User: What surface does this 64-residue minibinder cover on its target, a phosphoglycolate phosphatase from Alphaproteobacteria?

Target: MSRVIAFDLDGTLVETAPDLAATLNLVLAEEGLAPIDEAGVRSMVGRGARVLIARGLAARDHSVSEARLEELFQSYLVHYEARIDALSHPFPGVADSLDRFAEAGWTLAVCTNKPEKLSKLLLGKLGLADRFSVIAGPDTFGVSKPDPQHILRTVEAAGGTASHAVMVGDSHADVAAAKAAGVPVIGVTFGYTDQPVASFGPDRTIDHFDELWDAVATLRA

Starting binder: NAEFEAFMRVLADPRERDEGAVHRVFVALLNDDSLSDQQIEELISAYARFRTRQEAWRRAEAAQ

The predicted pose of the binder on its target:
Amino acid sequence: MSRVIAFDLDGTLVETAPDLAATLNLVLAEEGLAPIDEAGVRSMVGRGARVLIARGLAARDHSVSEARLEELFQSYLVHYEARIDALSHPFPGVADSLDRFAEAGWTLAVCTNKPEKLSKLLLGKLGLADRFSVIAGPDTFGVSKPDPQHILRTVEAAGGTASHAVMVGDSHADVAAAKAAGVPVIGVTFGYTDQPVASFGPDRTIDHFDELWDAVATLRA
Amino acid sequence: NAEFEAFMRVLADPRERDEGAVHRVFVALLNDDSLSDQQIEELISAYARFRTRQEAWRRAEAAQ
């Protein structure tokens, strides 16, 4: 029987906003538009690349046809993949925390709305991929958060069950999926949500990965 | 939410041609924290289809 701890990727395990901002600005340049500073882009990130592009275009009072939006989205994916970890890094304490859970016999998994291939590539470049038994994107099982099946199928693929699993995330989608799955959820406060993660009602919140072990231990108290 | 639904009807209207007014409402709704992820994706797709129709209108006018 495997105890499984599943993690969101962007805004939870890895600070990806700098690369997402750099990539958005390359796409904006294709439309002849001025770059948006990283602080401005960070507030746009939480709803995926297509929304990110739409928000970036709108911030420059620009709009495009459906066909052009698709072209920009494909260009975004090409640019992002080419430099996927150029500015990205794990949040403080991630590697040590993952190792502590693994040493204690937990199975580690990733449950992300980032496509599986890009997620594996990013984590591979950062030296973290081998720590995870499962890296699941929305294309892995054909579902995405907040659908609870994304978490449930990720936990099952990792050899666990909902009653012995924990979800860690930064967004409404993470908390909602976990609640609907009957899986306890820990919210990180340093992610990309538009609202404080606490407002989504996670079972616990943490400000740093050094706090994760104790937070999980209190779920079992 | 009534504002979102009203605007979705504007975007679906094949006779709507006021790009500036439509764009301003689109930007306001795109940044509305109260919309769900599904609503935001529907908004983006509908707006992109609106833009496709506007481009077709411009092309037809240029061909006169």

Advisor: It covers a target helix bearing R50, V51, A54, R55 and A58, along with nearby R47, S63 and E66, mainly using its own second and third helices. The structures and binding outcomes here are computational estimates, and none has been measured. Each variant is compared with the baseline, meaning the best design so far.

User: True or false: the A48R variant is predicted to bind less tightly than the starting binder.

Advisor: True, far less tightly. Binder A48, on helix 3, rests against target E66. Arginine might seem a good partner for that glutamate, but the variant has no reliably modelled pose. The likely reason is too little room for a long side chain.

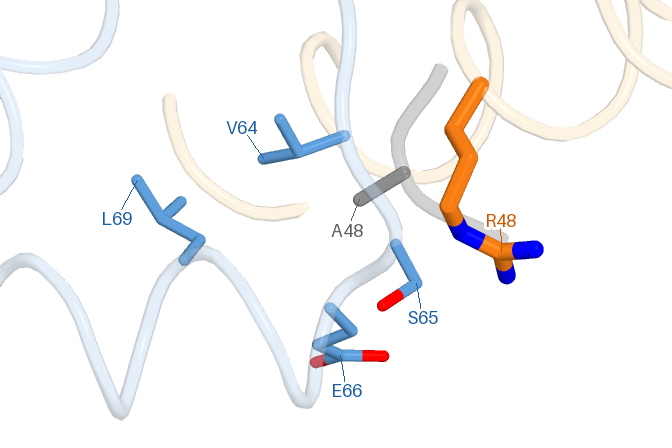
A48R beside target V64, S65, E66 and L69, with the old side chain gray, the new one orange and target residues blue. Only one of the repeated predictions is pictured each time, with dashes for its possible hydrogen bonds; only those that persist from model to model count as bonds in the text.

User: Does L30K make the binder less effective in the predictions?

Advisor: Yes, much less effective. Binder L30, on helix 2, lies against target A54 and R55, and its backbone hydrogen-bonds to R55. With lysine, the binder cannot be placed with confidence. Presumably it gives up a nonpolar fit while bringing a positive charge next to an arginine.

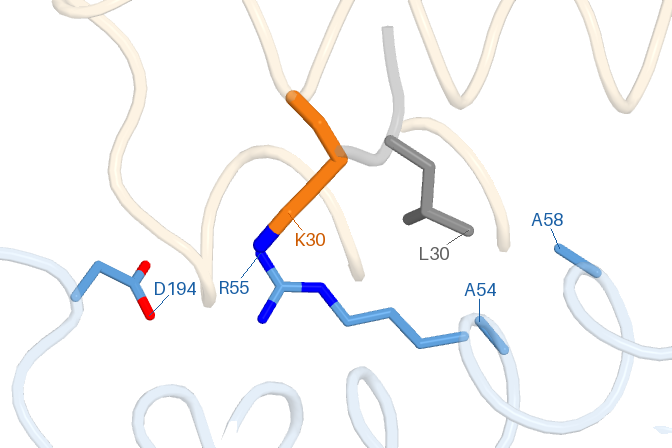
L30K, laid onto the earlier design's pose, with target A54, R55, A58 and D194.

User: What is the expected impact of I44E on binding strength?

Advisor: Predicted strength falls sharply. Binder I44, on helix 3, covers target V51 and A54, whereas the glutamate variant finds no dependable binding position. Burying a charge against these nonpolar residues is probably too costly.

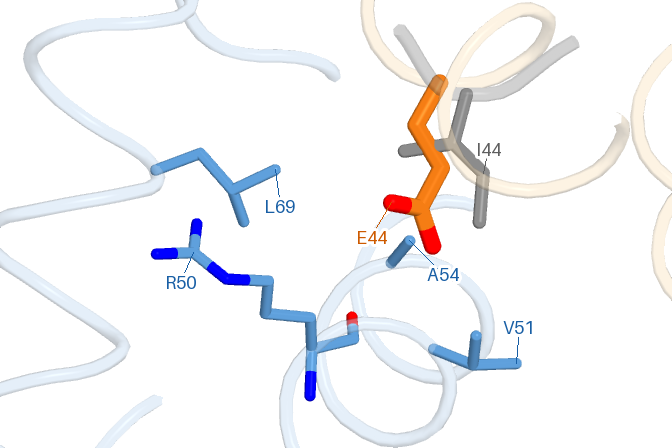
I44E with target R50, V51, A54 and L69.

User: Would swapping the baseline for I44M improve predicted binding?

Advisor: No, it is a lateral move. Methionine keeps target A54 and trades target V51 for L69. Elsewhere, binder D33 gains a salt bridge to target R55, while binder R51 loses its hydrogen bond to target S63. Together with the glutamate result, this suggests that the position needs a nonpolar side chain but allows some freedom of shape. Isoleucine stays.

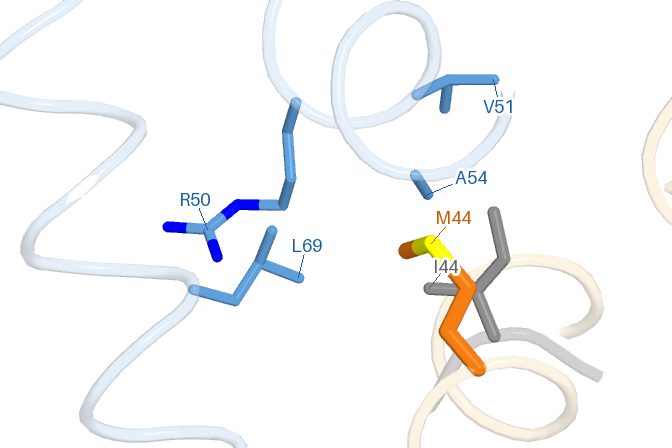
I44M with target R50, V51, A54 and L69.

User: True or false: S45A weakens modelled binding.

Advisor: False; it is roughly equal. Binder S45, on helix 3, only grazes target R50, and alanine leans against target E66 instead. The serine hydroxyl seems dispensable in this baseline, but removing it brings no advantage, so it stays.

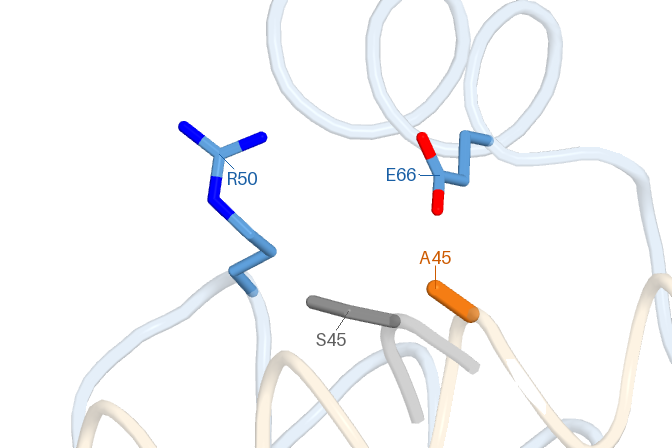
S45A with target R50 and E66.

User: Is F26Y expected to make the binder less effective?

Advisor: No, it is predicted to be more effective, and becomes the baseline. Binder F26, on helix 2, has no consistent contact with the target, while tyrosine reaches target A58. Binder R51 loses its hydrogen bond to target S63. The slightly longer, more polar side chain may suit the edge of the interface, though the contacts explain the gain only weakly.

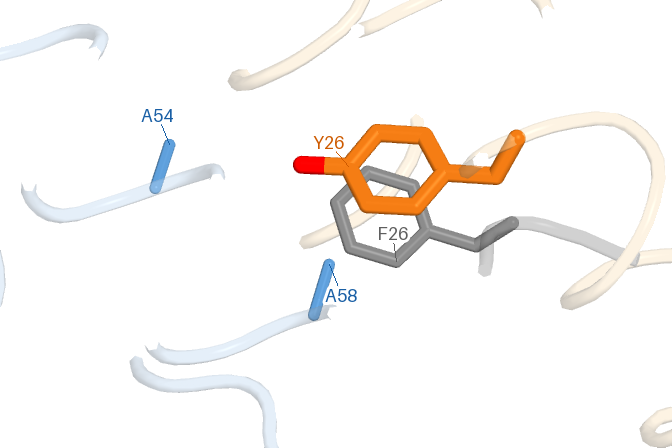
F26Y with target A54 and A58.

User: How does S34R affect computed binding strength?

Advisor: It is essentially unaffected. Binder S34, in the loop between helices 2 and 3, brushes target H172, and arginine finds no lasting partner. It probably points into solvent, and is not carried forward.

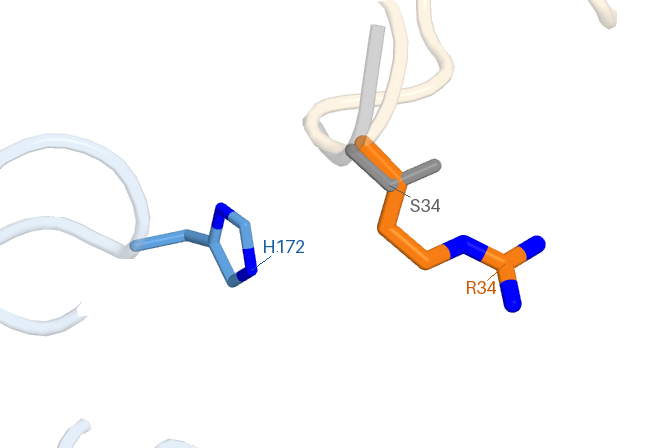
S34R with target H172.

User: Would N31W be a predicted improvement on the baseline?

Advisor: No, the two are about level. Binder N31, on helix 2, hydrogen-bonds to target R55, while tryptophan lies against target M44 and R55. Meanwhile, binder H23 loses a hydrogen bond to the backbone of target A58, and binder Y26 loses its contact with that alanine. The gains and losses may cancel, and asparagine stays.

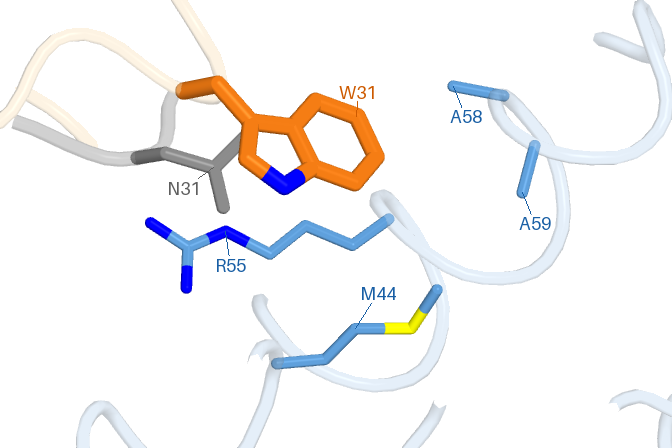
N31W with target M44, R55, A58 and A59.

User: True or false: the I40L variant is modelled to bind less tightly than the baseline.

Advisor: False; it is predicted to bind more tightly. Binder I40, on helix 3, touches target V51, and leucine reaches both that valine and target R47. Further along, binder A48 settles against target E66 and binder R51 regains its hydrogen bond to target S63, although binder H23 and Y26 lose hold of target A58. Leucine branches farther from the backbone, which may fit this patch better. The baseline is now F26Y+I40L.

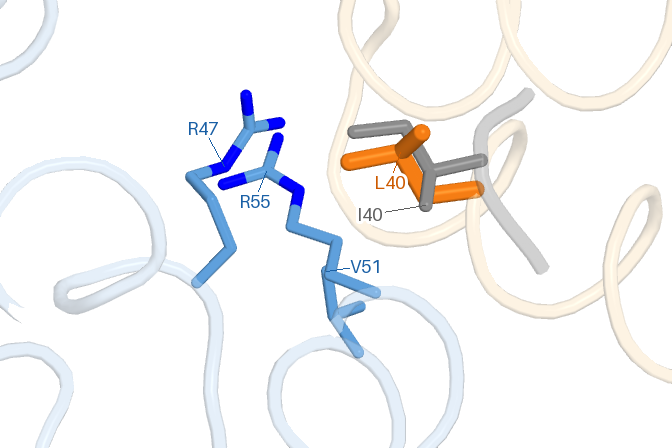
I40L with target R47, V51 and R55.

User: Does N31Q reduce the binder's predicted effectiveness?

Advisor: No, it is about equally effective. In this baseline binder N31 only skims target R55, and the longer glutamine makes fuller contact. Binder H23 picks up target A58 and D61, but binder I44, A48 and R51 each give up a contact. This looks like an even trade between the two helices, and it is not kept.

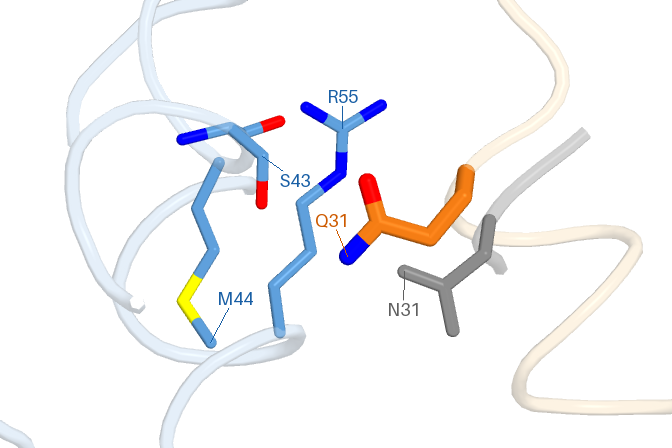
N31Q with target S43, M44 and R55.

User: Identify the impact of T52G on modelled binding strength.

Advisor: It stays about the same. Binder T52, on helix 3, lightly touches target S65 and E66, and glycine keeps neither contact. Binder A48 gains contact with target S65, and binder H23 with target A58 and D61. The threonine side chain appears to contribute little here, and the baseline stands.

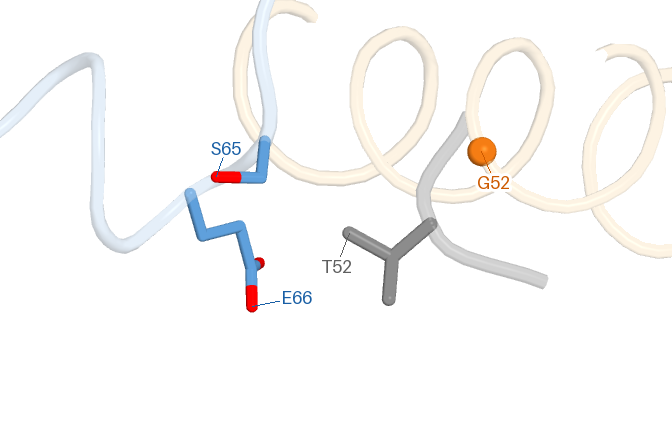
T52G with target S65 and E66.

User: Would switching to R51V improve expected binding?

Advisor: Yes, it is a predicted improvement. Binder R51, on helix 3, touches and hydrogen-bonds to target S63, whereas valine nestles along target S63, V64 and S65. Hydrogen bonds appear around it: binder Y47 to target S63, and both binder T52 and the backbone of binder A48 to the backbone of target E66. A compact side chain plausibly lets the helix sit closer to this loop. The baseline becomes F26Y+I40L+R51V.

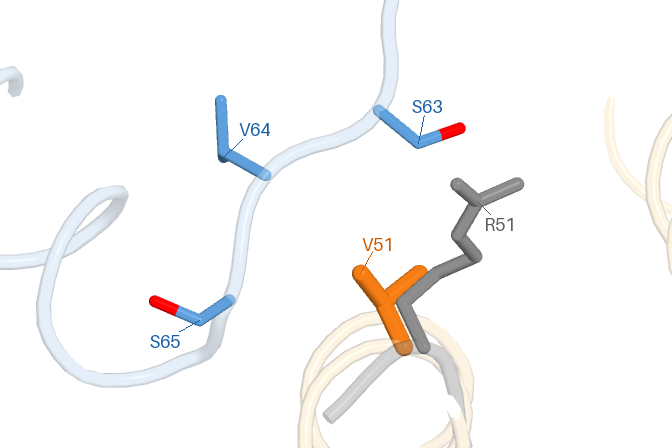
R51V with target S63, V64 and S65.

User: True or false: V51L in the binder loosens predicted binding.

Advisor: True. Leucine keeps target S63 but loses V64 and S65. The backbone hydrogen bond between binder A48 and target E66 disappears, as do the contacts of binder R49 with target E66 and binder S45 with target R50. New salt bridges from binder D33 to target R47 and R55 apparently do not compensate. Like arginine, leucine may be too long for a close fit, so valine stays.

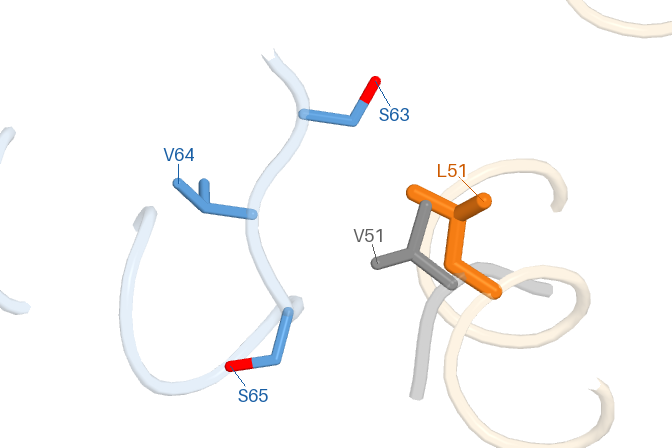
Binder V51L with target S63, V64 and S65.

User: Is the binder predicted to be less effective with N31H?

Advisor: No, about as effective. Histidine rests against target R55, which binder N31 hardly reaches, and no other contacts change. The extra contact seems to be worth little, and histidine is not adopted.

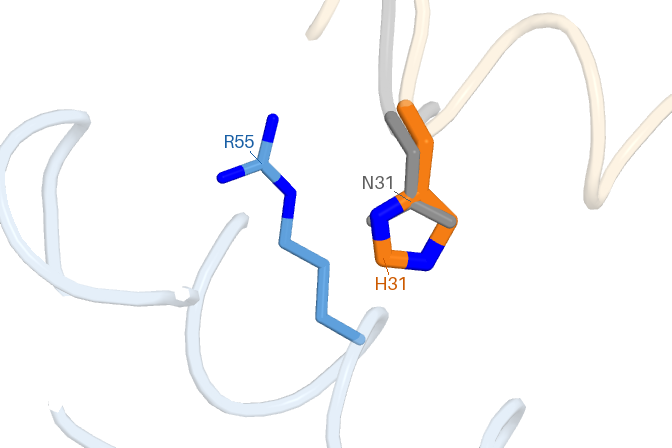
N31H with target R55.

User: What does N31E do to computed binding strength?

Advisor: It leaves it much the same. Like asparagine, glutamate only grazes target R55, forming no salt bridge despite the opposite charge. With tryptophan, glutamine and histidine also neutral, binder position 31 looks permissive. Asparagine remains.

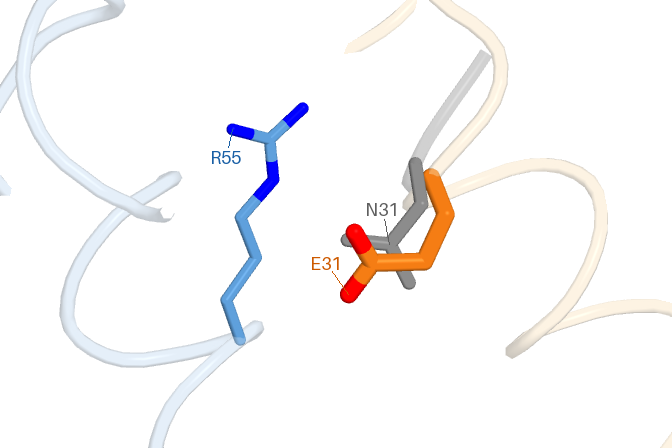
N31E with target R55.

User: Would replacing the baseline with the E5D variant help predicted binding?

Advisor: No, it is a sideways step. Binder position 5 is on helix 1, and neither acid makes steady contact with the target. Shortening the side chain presumably leaves the interface alone, so glutamate stays.

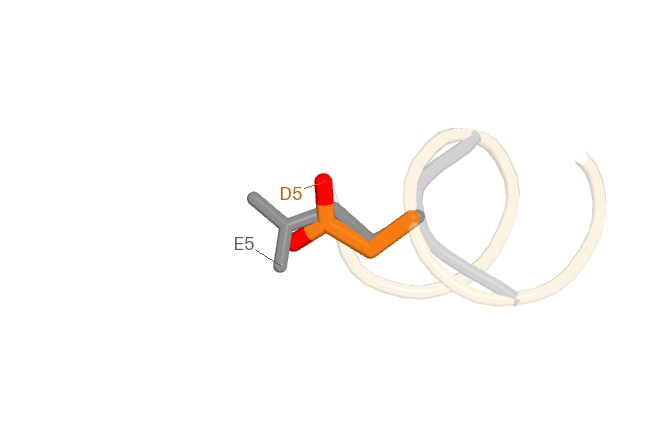
E5D, with no target residue close enough to be drawn.

User: Which design ranks best overall?

Advisor: F26Y+I40L+R51V, which ranks far above the starting binder in predicted binding and has a confidently modelled interface.

Its sequence: NAEFEAFMRVLADPRERDEGAVHRVYVALLNDDSLSDQQLEELISAYARFVTRQEAWRRAEAAQ

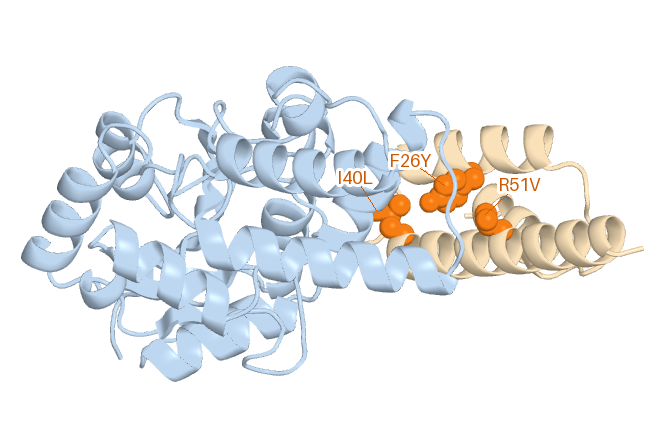
The whole final complex, with the target pale blue, the binder pale orange and the side chains changed by F26Y+I40L+R51V as orange spheres.

User: What does this target want from a binder?

Advisor: The predictions favor a nonpolar center, with binder L30, L40 and I44 covering target V51, A54 and the neighboring arginines. Leucine does better than isoleucine at binder position 40, and methionine is tolerated at 44. Tyrosine is preferred to phenylalanine at 26, though its contact with the target does not persist.

Around that center, binder D37 and E41 form salt bridges with target R47 and R50, respectively, and the backbones of binder L30 and L35 hydrogen-bond to target R55 and R47. No variant isolates these bonds. Against target S63 to E66, the predictions favor compact side chains, binder A48 and V51, supported by hydrogen bonds from binder Y47 and T52 and the A48 backbone.

They disfavor charge in the center, as with lysine at binder position 30 or glutamate at 44, and longer side chains where helix 3 approaches closely, as with arginine at 48 and arginine or leucine at 51. The mutations tried at binder positions 5, 31, 34, 45 and 52 make little predicted difference.